Scientist: The target is the bacterial periplasmic histidine-binding protein HisJ: MKIIKSIIAAAVLSAAAMSTAQAELRLGLDSAPYEPFYARTAGGEWKGFEIEVGEALCKAMNEECVWVPIAWDGIIPALTSNKIDAIVASMSITEERMKTIDFSNKYYNTPAALIAPKASEIKSLDDLKGKTVGVQVSTTHANFAEAKIPGATVKTYQDFNEHNQDLFAGRVDAIVADSLALEPFLKSKEGEGMEVKLTLKDEAIFGLGVGAGVRKADTELKDKFNKAIAQILEDGTYDEIAKKYFAFDIYGGAN

The starting nanobody, numbered sequentially along its chain: QVQLVESGGGLVQAGGSLRLSCAASRRTGNIIFMAWFRQAPGKEREFVAKIFSRTGRTTYGDSVKGRFTISRDKGKNTVYLQMDSLKPEDTAVYYCAALVLKDSSGIFSLKLYWGQGTQVTVSS

A model of the two together, with the target as the first chain:
Amino acid sequence: MKIIKSIIAAAVLSAAAMSTAQAELRLGLDSAPYEPFYARTAGGEWKGFEIEVGEALCKAMNEECVWVPIAWDGIIPALTSNKIDAIVASMSITEERMKTIDFSNKYYNTPAALIAPKASEIKSLDDLKGKTVGVQVSTTHANFAEAKIPGATVKTYQDFNEHNQDLFAGRVDAIVADSLALEPFLKSKEGEGMEVKLTLKDEAIFGLGVGAGVRKADTELKDKFNKAIAQILEDGTYDEIAKKYFAFDIYGGAN
Amino acid sequence: QVQLVESGGGLVQAGGSLRLSCAASRRTGNIIFMAWFRQAPGKEREFVAKIFSRTGRTTYGDSVKGRFTISRDKGKNTVYLQMDSLKPEDTAVYYCAALVLKDSSGIFSLKLYWGQGTQVTVSS
């Protein structure tokens, strides 16, 4: 009887320990740098606005999180094949993506822009006829360029920074991307000759803001993200993070 | 569904003051914050001030810090924007907004609601 009582007590303690240990939540992001939202430091640590918000959300959810770098065009397949648990990567909420995955509510806005050399004479989308426009593959910006810039050659890039480099080198005539992600390039030496030519709006293509991507069946995780977003907005954590990166309210007024 | 009604706009000389009001009628869900935005002709909508419902914490846009004060009544259904030391560049349509956390069958959503706006004109 004493041995059976000791075995039962050990089993209960083991179950309690296992019930308090949680698997890490795997957060996917683009493997390429995407400043000011996410990049690696020289020491290999993750930094940026998306990183700090994602970590604050994990803290609010009481989750231990790890960042998983994935090439952008494989990030939704990685979610649906259970290689990651969520996409926390400046991904716009769109109806097209919601055919395959689900999203948390938005936690910031990223407007779209077309940039080109200052010397270029681009004043409307019609001026892009016969031009080459660079975009990142599997983005809303690629969809916009294909749908709304007829007569342009659309050149796709795996990596956000590759199209910036090709614009600098003159291998493309313009770029369509998130305006805030383009700001570090525009402030760099390579970007000195470049400027925003157009601010782009198309709610159907660009979506209603950035959200955390989740599997459709994972309604519990979706709910945890939504509660965490509300919590960090209300308690001031979101604003303390955002003021490090932006002089304006990035949560935004659109939707 | 939340309805927001602004009032208190008008014409004022530079250096003067105005007080805007925004009443939230019929609350459905938790209001996280109420806010003021403004839009001048030919410009993008600009954040002015917000006040968080639970804590009363406030934040301000850089262009209005020290001149504008957001506050609320005791019932938390009405917010105010006290605008002092007004400048011609404060001329805009001022919009009230409310961020609401809704619970729809265990699915939480955040939605930003807007008023119709009230004109403020500051003459030099």

Colleague: All structures and binding effects here are computational predictions, with no experimental measurements behind them.

Scientist: True or false: F52->R + R54->E + G106->S + F108->W changes binding very little compared with the starting baseline.

Colleague: False; predicted binding deteriorates sharply. In the baseline's CDR2, F52 rests against target L233 and E234, and R54 forms a salt bridge with E234. In CDR3, G106 grazes target D223 and F108 lies against target K227. The variant has no reliable pose. Glutamate at 54 may repel E234, but no replacement is isolated.

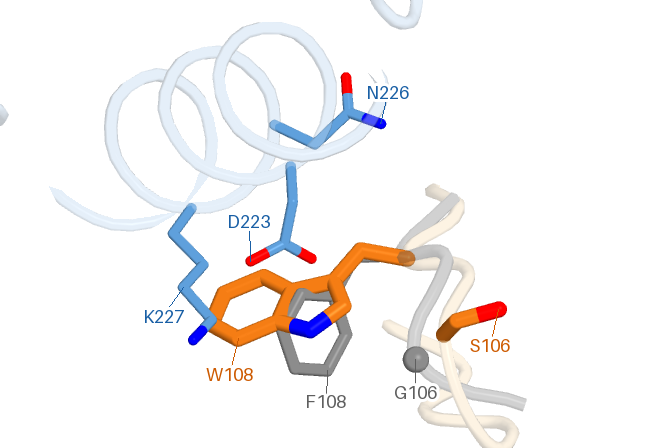
F108->W and G106->S laid onto the earlier pose near target D223, N226 and K227, with old side chains gray, new ones orange and target residues blue. The close-ups each come from a single predicted structure, whose polar contacts are dashed; the description keeps to bonds found in a majority of the models.

Scientist: How does L112->E compare with the baseline?

Colleague: It is predicted to bind better, and becomes the baseline. This CDR3 leucine lies against target G253. Glutamate forms a salt bridge with target K106 and touches target A254, which framework W114 now reaches too. Pairing with the lysine's positive charge plausibly explains the gain.

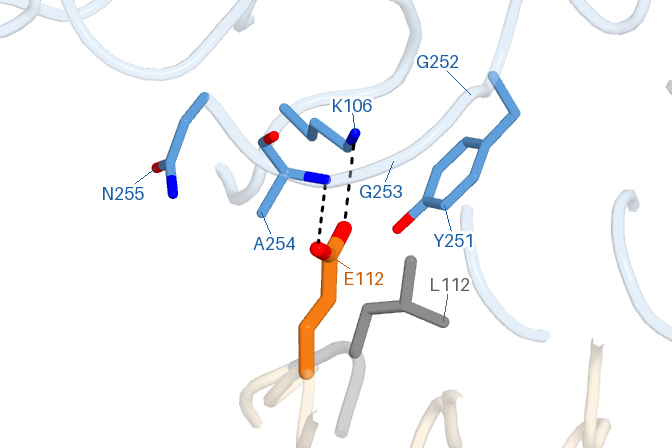
L112->E beside target K106, G253 and A254.

Scientist: Would I32->H + K50->Y + R57->Y + L99->Y cost some binding?

Colleague: Yes, a great deal is predicted to go. Baseline I32 contacts target E234 and L99 contacts target Y251, while K50 pairs with target D239 and D249, and R57 with D239. The variant cannot be placed with confidence. Removing two positive charges facing an acidic patch is a likely cause, though four replacements share the result.

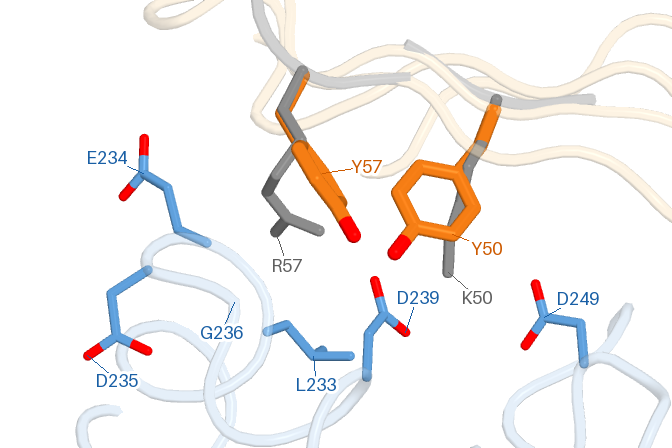
R57->Y and K50->Y laid onto the earlier pose near target D239 and D249.

Scientist: True or false: L99->I makes little difference.

Colleague: False; modelled binding weakens. Both side chains meet target Y251 from CDR3, but binder W114 loses its contact with target A254. Isoleucine branches closer to the backbone, which may subtly shift the fit.

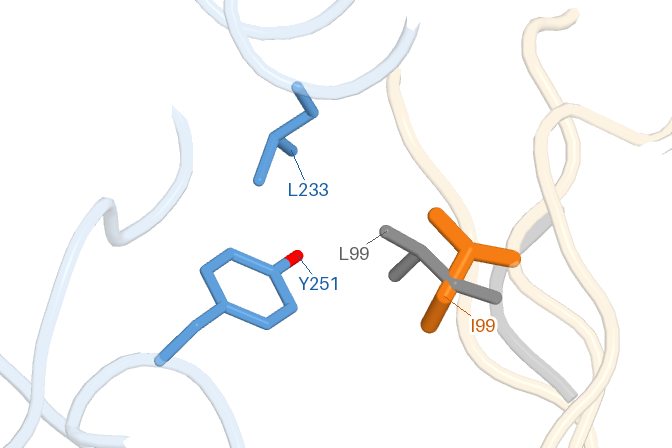
L99->I beside target L233 and Y251.

Scientist: Evaluate S109->F against the baseline.

Colleague: It is expected to underperform. Serine and phenylalanine at this CDR3 position both only brush target N105 and N226, so the contacts don't explain the decline.

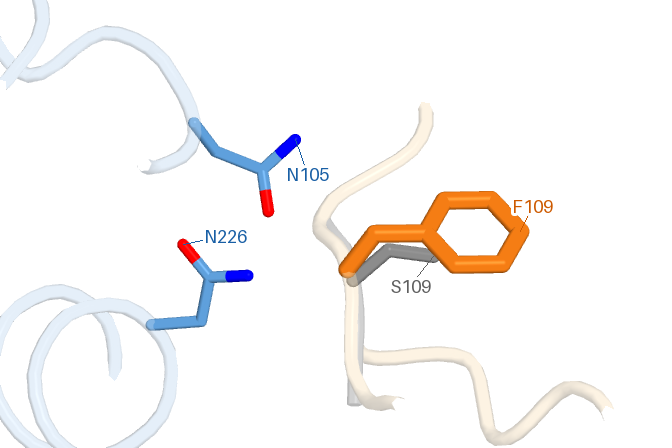
S109->F near target N105 and N226.

Scientist: True or false: F52->Y + R54->Y + G106->D + S109->I would cost some binding.

Colleague: True, and the predicted loss is large. No dependable pose emerges. Tyrosine cannot reproduce R54's salt bridge to target E234, and aspartate at binder position 106 brings negative charge near target D223. Either could hurt, as could the other two replacements.

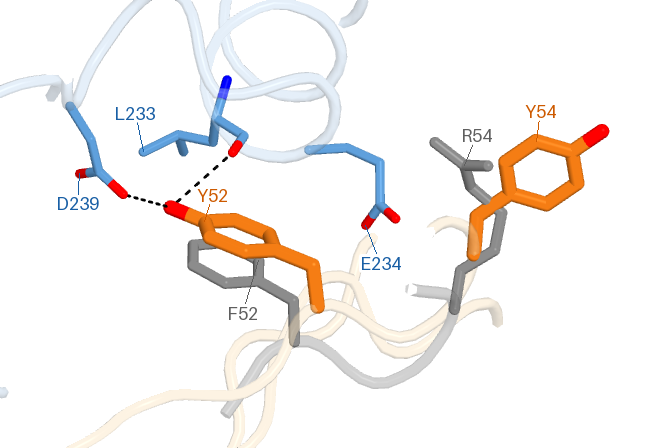
F52->Y and R54->Y with target L233, E234 and D239.

Scientist: Does L99->P leave binding about the same?

Colleague: No, computed binding falls steeply. Leucine sits against target Y251, whereas the proline variant finds no convincing pose. Proline shortens the side chain's reach and constrains the backbone, possibly distorting the base of CDR3. Leucine fares better than both alternatives.

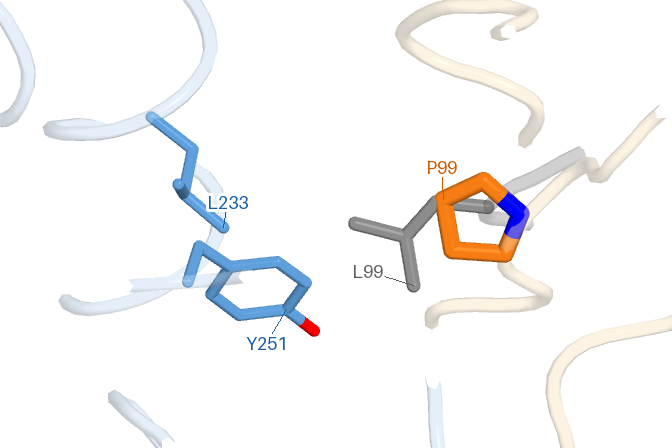
L99->P laid onto the earlier pose near target L233 and Y251.

Scientist: How does G106->R affect the binder?

Colleague: It is predicted to bind far worse than the baseline. The glycine hardly reaches target D223, yet replacing it leaves the pose uncertain, so contacts offer little explanation. CDR3 may need glycine's flexibility here. That would also fit the serine and aspartate variants, although those carry other replacements.

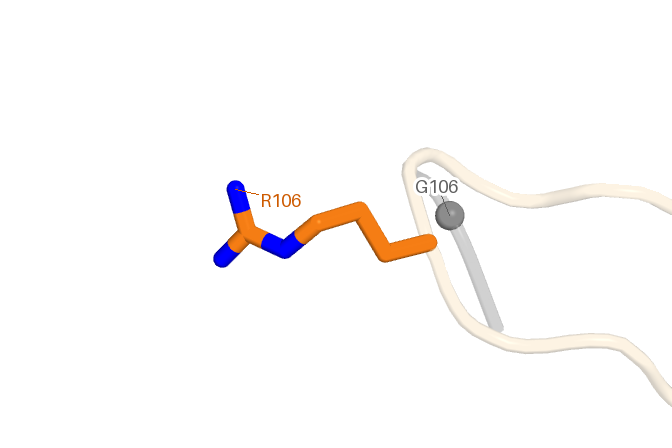
G106->R, with no target residue close enough to be drawn.

Scientist: Would R54->K + F108->S + S109->Y + K111->P give up some binding?

Colleague: Yes, the predicted loss is severe. Baseline R54 pairs with target E234, F108 hydrogen-bonds through its backbone to target N226, and S109 and K111 contribute little direct contact. The variant has no trustworthy pose. Proline might disturb CDR3's shape, but this round cannot separate the four.

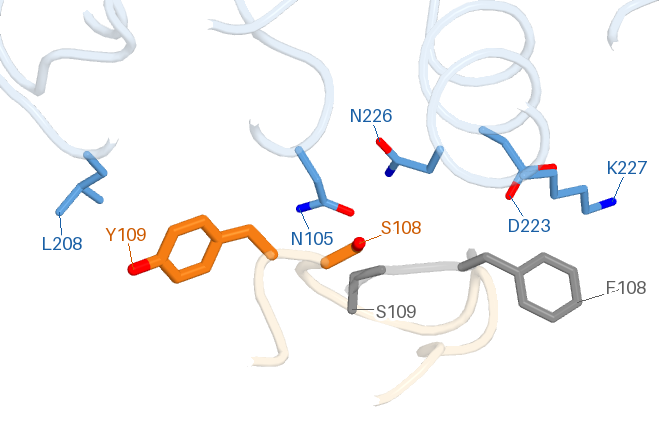
F108->S and S109->Y laid onto the earlier pose near target N105, D223, N226 and K227.

Scientist: True or false: R57->P changes binding very little.

Colleague: False; it is predicted to deteriorate greatly. This CDR2 arginine hydrogen-bonds to the backbone of target L233 and E234 and forms a salt bridge with D239. Proline can do neither and may also bend the loop. No credible pose remains.

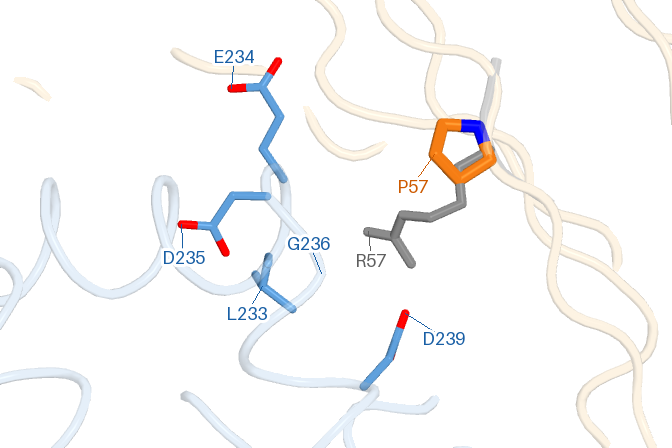
R57->P laid onto the earlier pose near target L233, E234 and D239.

Scientist: Evaluate I107->L.

Colleague: It is expected to outperform the baseline, and is carried forward. Isoleucine only skims target D223, while leucine settles against it. Its different branching seems to suit this helix surface in the current CDR3.

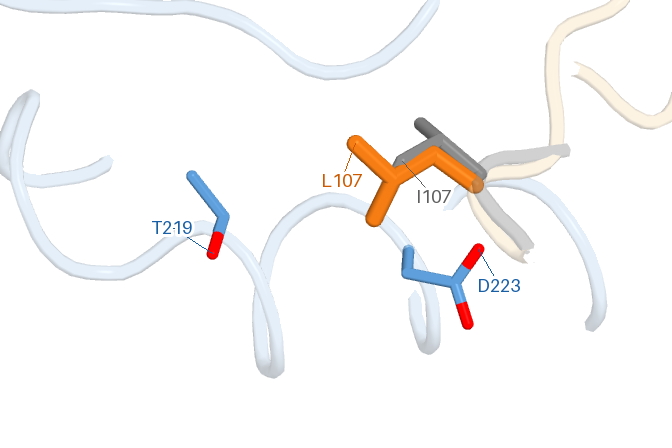
I107->L beside target T219 and D223.

Scientist: True or false: L107->I + F108->S + S109->Y would cost some binding.

Colleague: False; it gains predicted binding and becomes the baseline. The restored isoleucine now lies against target T219, K222 and D223. S108 keeps the backbone hydrogen bonds to target D223 and N226 and the contact with K227, and adds a side-chain hydrogen bond to D223. Y109 remains peripheral, and binder K50 loses its salt bridge to target D239.

The smaller serine may let the loop sit closer, though no replacement earns the credit alone. The better side chain at 107 apparently depends on its neighbours.

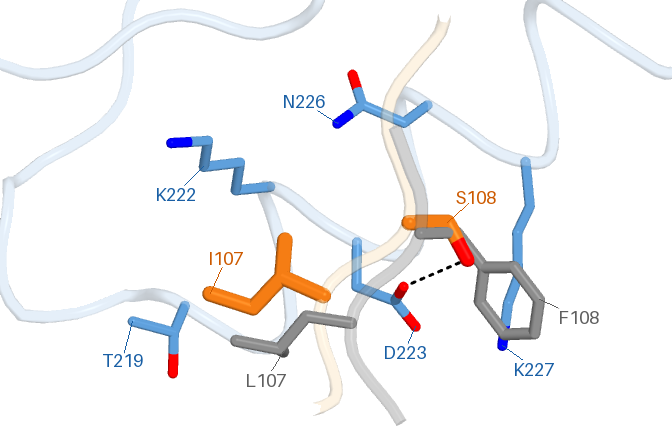
F108->S and L107->I beside target T219, K222, D223, N226 and K227.

Scientist: Does F33->Y + F52->L + R54->K + K102->L leave binding largely unchanged?

Colleague: No, predicted binding improves, making this the baseline. In CDR1, Y33 preserves the contact with target Y251. L52 touches the region around target L233 and E234 more lightly than phenylalanine, K54 contacts E234 without the salt bridge, and position 102 still has no steady partner.

Elsewhere, binder I32 gains target L233, and K50 regains target D239. Binder R57 gives up D239 and its hydrogen bonds to the target backbone, pairing with target E240 instead. This rearrangement may help, but its cause isn't isolated. With K54, S108 and Y109 all accommodated, K111->P becomes the main suspect in round nine.

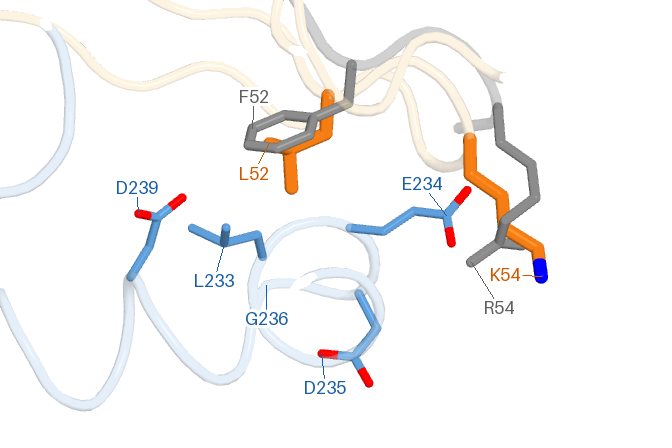
F52->L and R54->K beside target L233, E234 and D239.

Scientist: How does Y33->S measure up?

Colleague: Its modelled binding falls far below the baseline's. Tyrosine lies against target Y251, while serine makes no lasting contact. Framework F37 also loses target G252, and binder E112 loses its hydrogen bond to the backbone of target G253. A ring at 33, phenylalanine or tyrosine, seems to help hold this target loop in place.

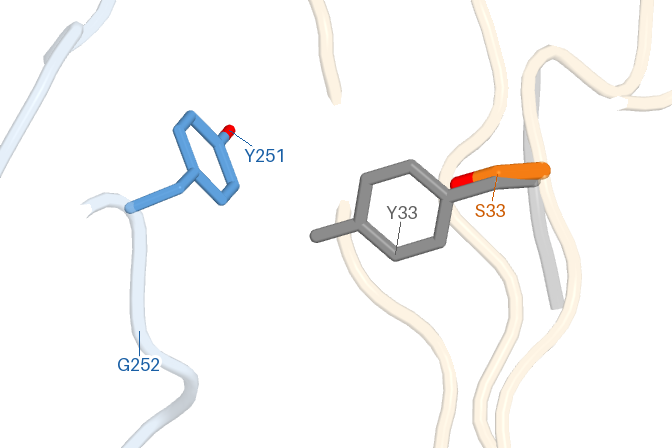
Y33->S near target Y251 and G252.

Scientist: Would L110->H cost some binding?

Colleague: Yes, a large loss is expected. Histidine keeps this CDR3 position's backbone hydrogen bond to target N105 and its contacts with N105, I229 and A230, even adding a hydrogen bond to the backbone of N226. However, binder E112 loses its salt bridge to target K106, and its backbone partner shifts from target G253 to A254. Binder W114 also loses G253, while I32 gains target A230. A polar ring probably suits this largely nonpolar spot poorly and displaces nearby contacts.

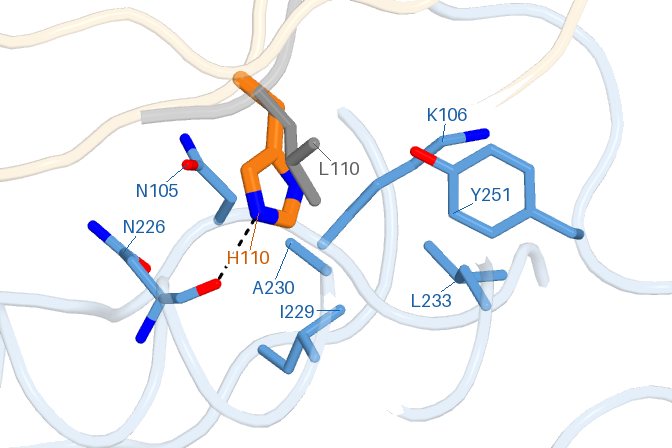
L110->H among target N105, K106, N226, I229 and A230.

Scientist: Which design comes out best overall?

Colleague: The round thirteen design, predicted to bind far better than the start, with a confidently modelled interface. It carries F33->Y + F52->L + R54->K + K102->L + F108->S + S109->Y + L112->E: QVQLVESGGGLVQAGGSLRLSCAASRRTGNIIYMAWFRQAPGKEREFVAKILSKTGRTTYGDSVKGRFTISRDKGKNTVYLQMDSLKPEDTAVYYCAALVLLDSSGISYLKEYWGQGTQVTVSS

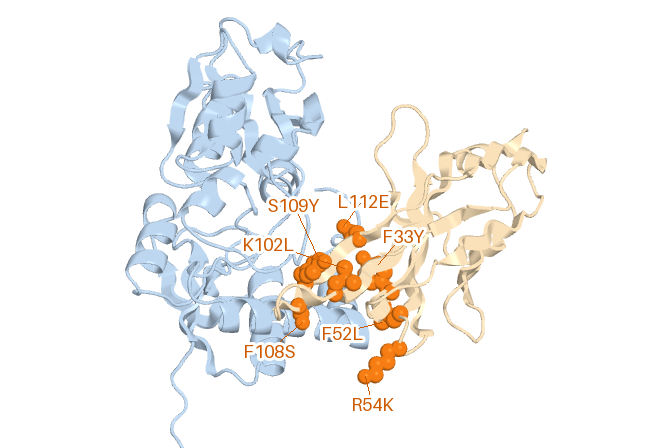
The final complex, with the target pale blue, the binder pale orange and side chains that differ from the start as orange spheres.

Scientist: What does this target want from a binder?

Colleague: The predictions favor matched charges: binder E112 opposite target K106, K50 opposite target D239 and D249, and R57 near target D239 or E240. Framework E44 also pairs with target K201, though it is never varied.

They favor an aromatic ring at binder position 33 and leucine at 99 against target Y251, and leucine at 110 against target I229 and A230. Along the helix bearing target D223, they favor a branched nonpolar residue at 107 with a small hydrogen-bonding serine at 108, a pairing supported only as part of a combined replacement.

They argue against proline at 57 or 99, isoleucine at 99, serine at 33, histidine at 110 and, in the loop where it appears, phenylalanine at 109. Binder G106 looks best left alone, even though it has almost no contact with the target.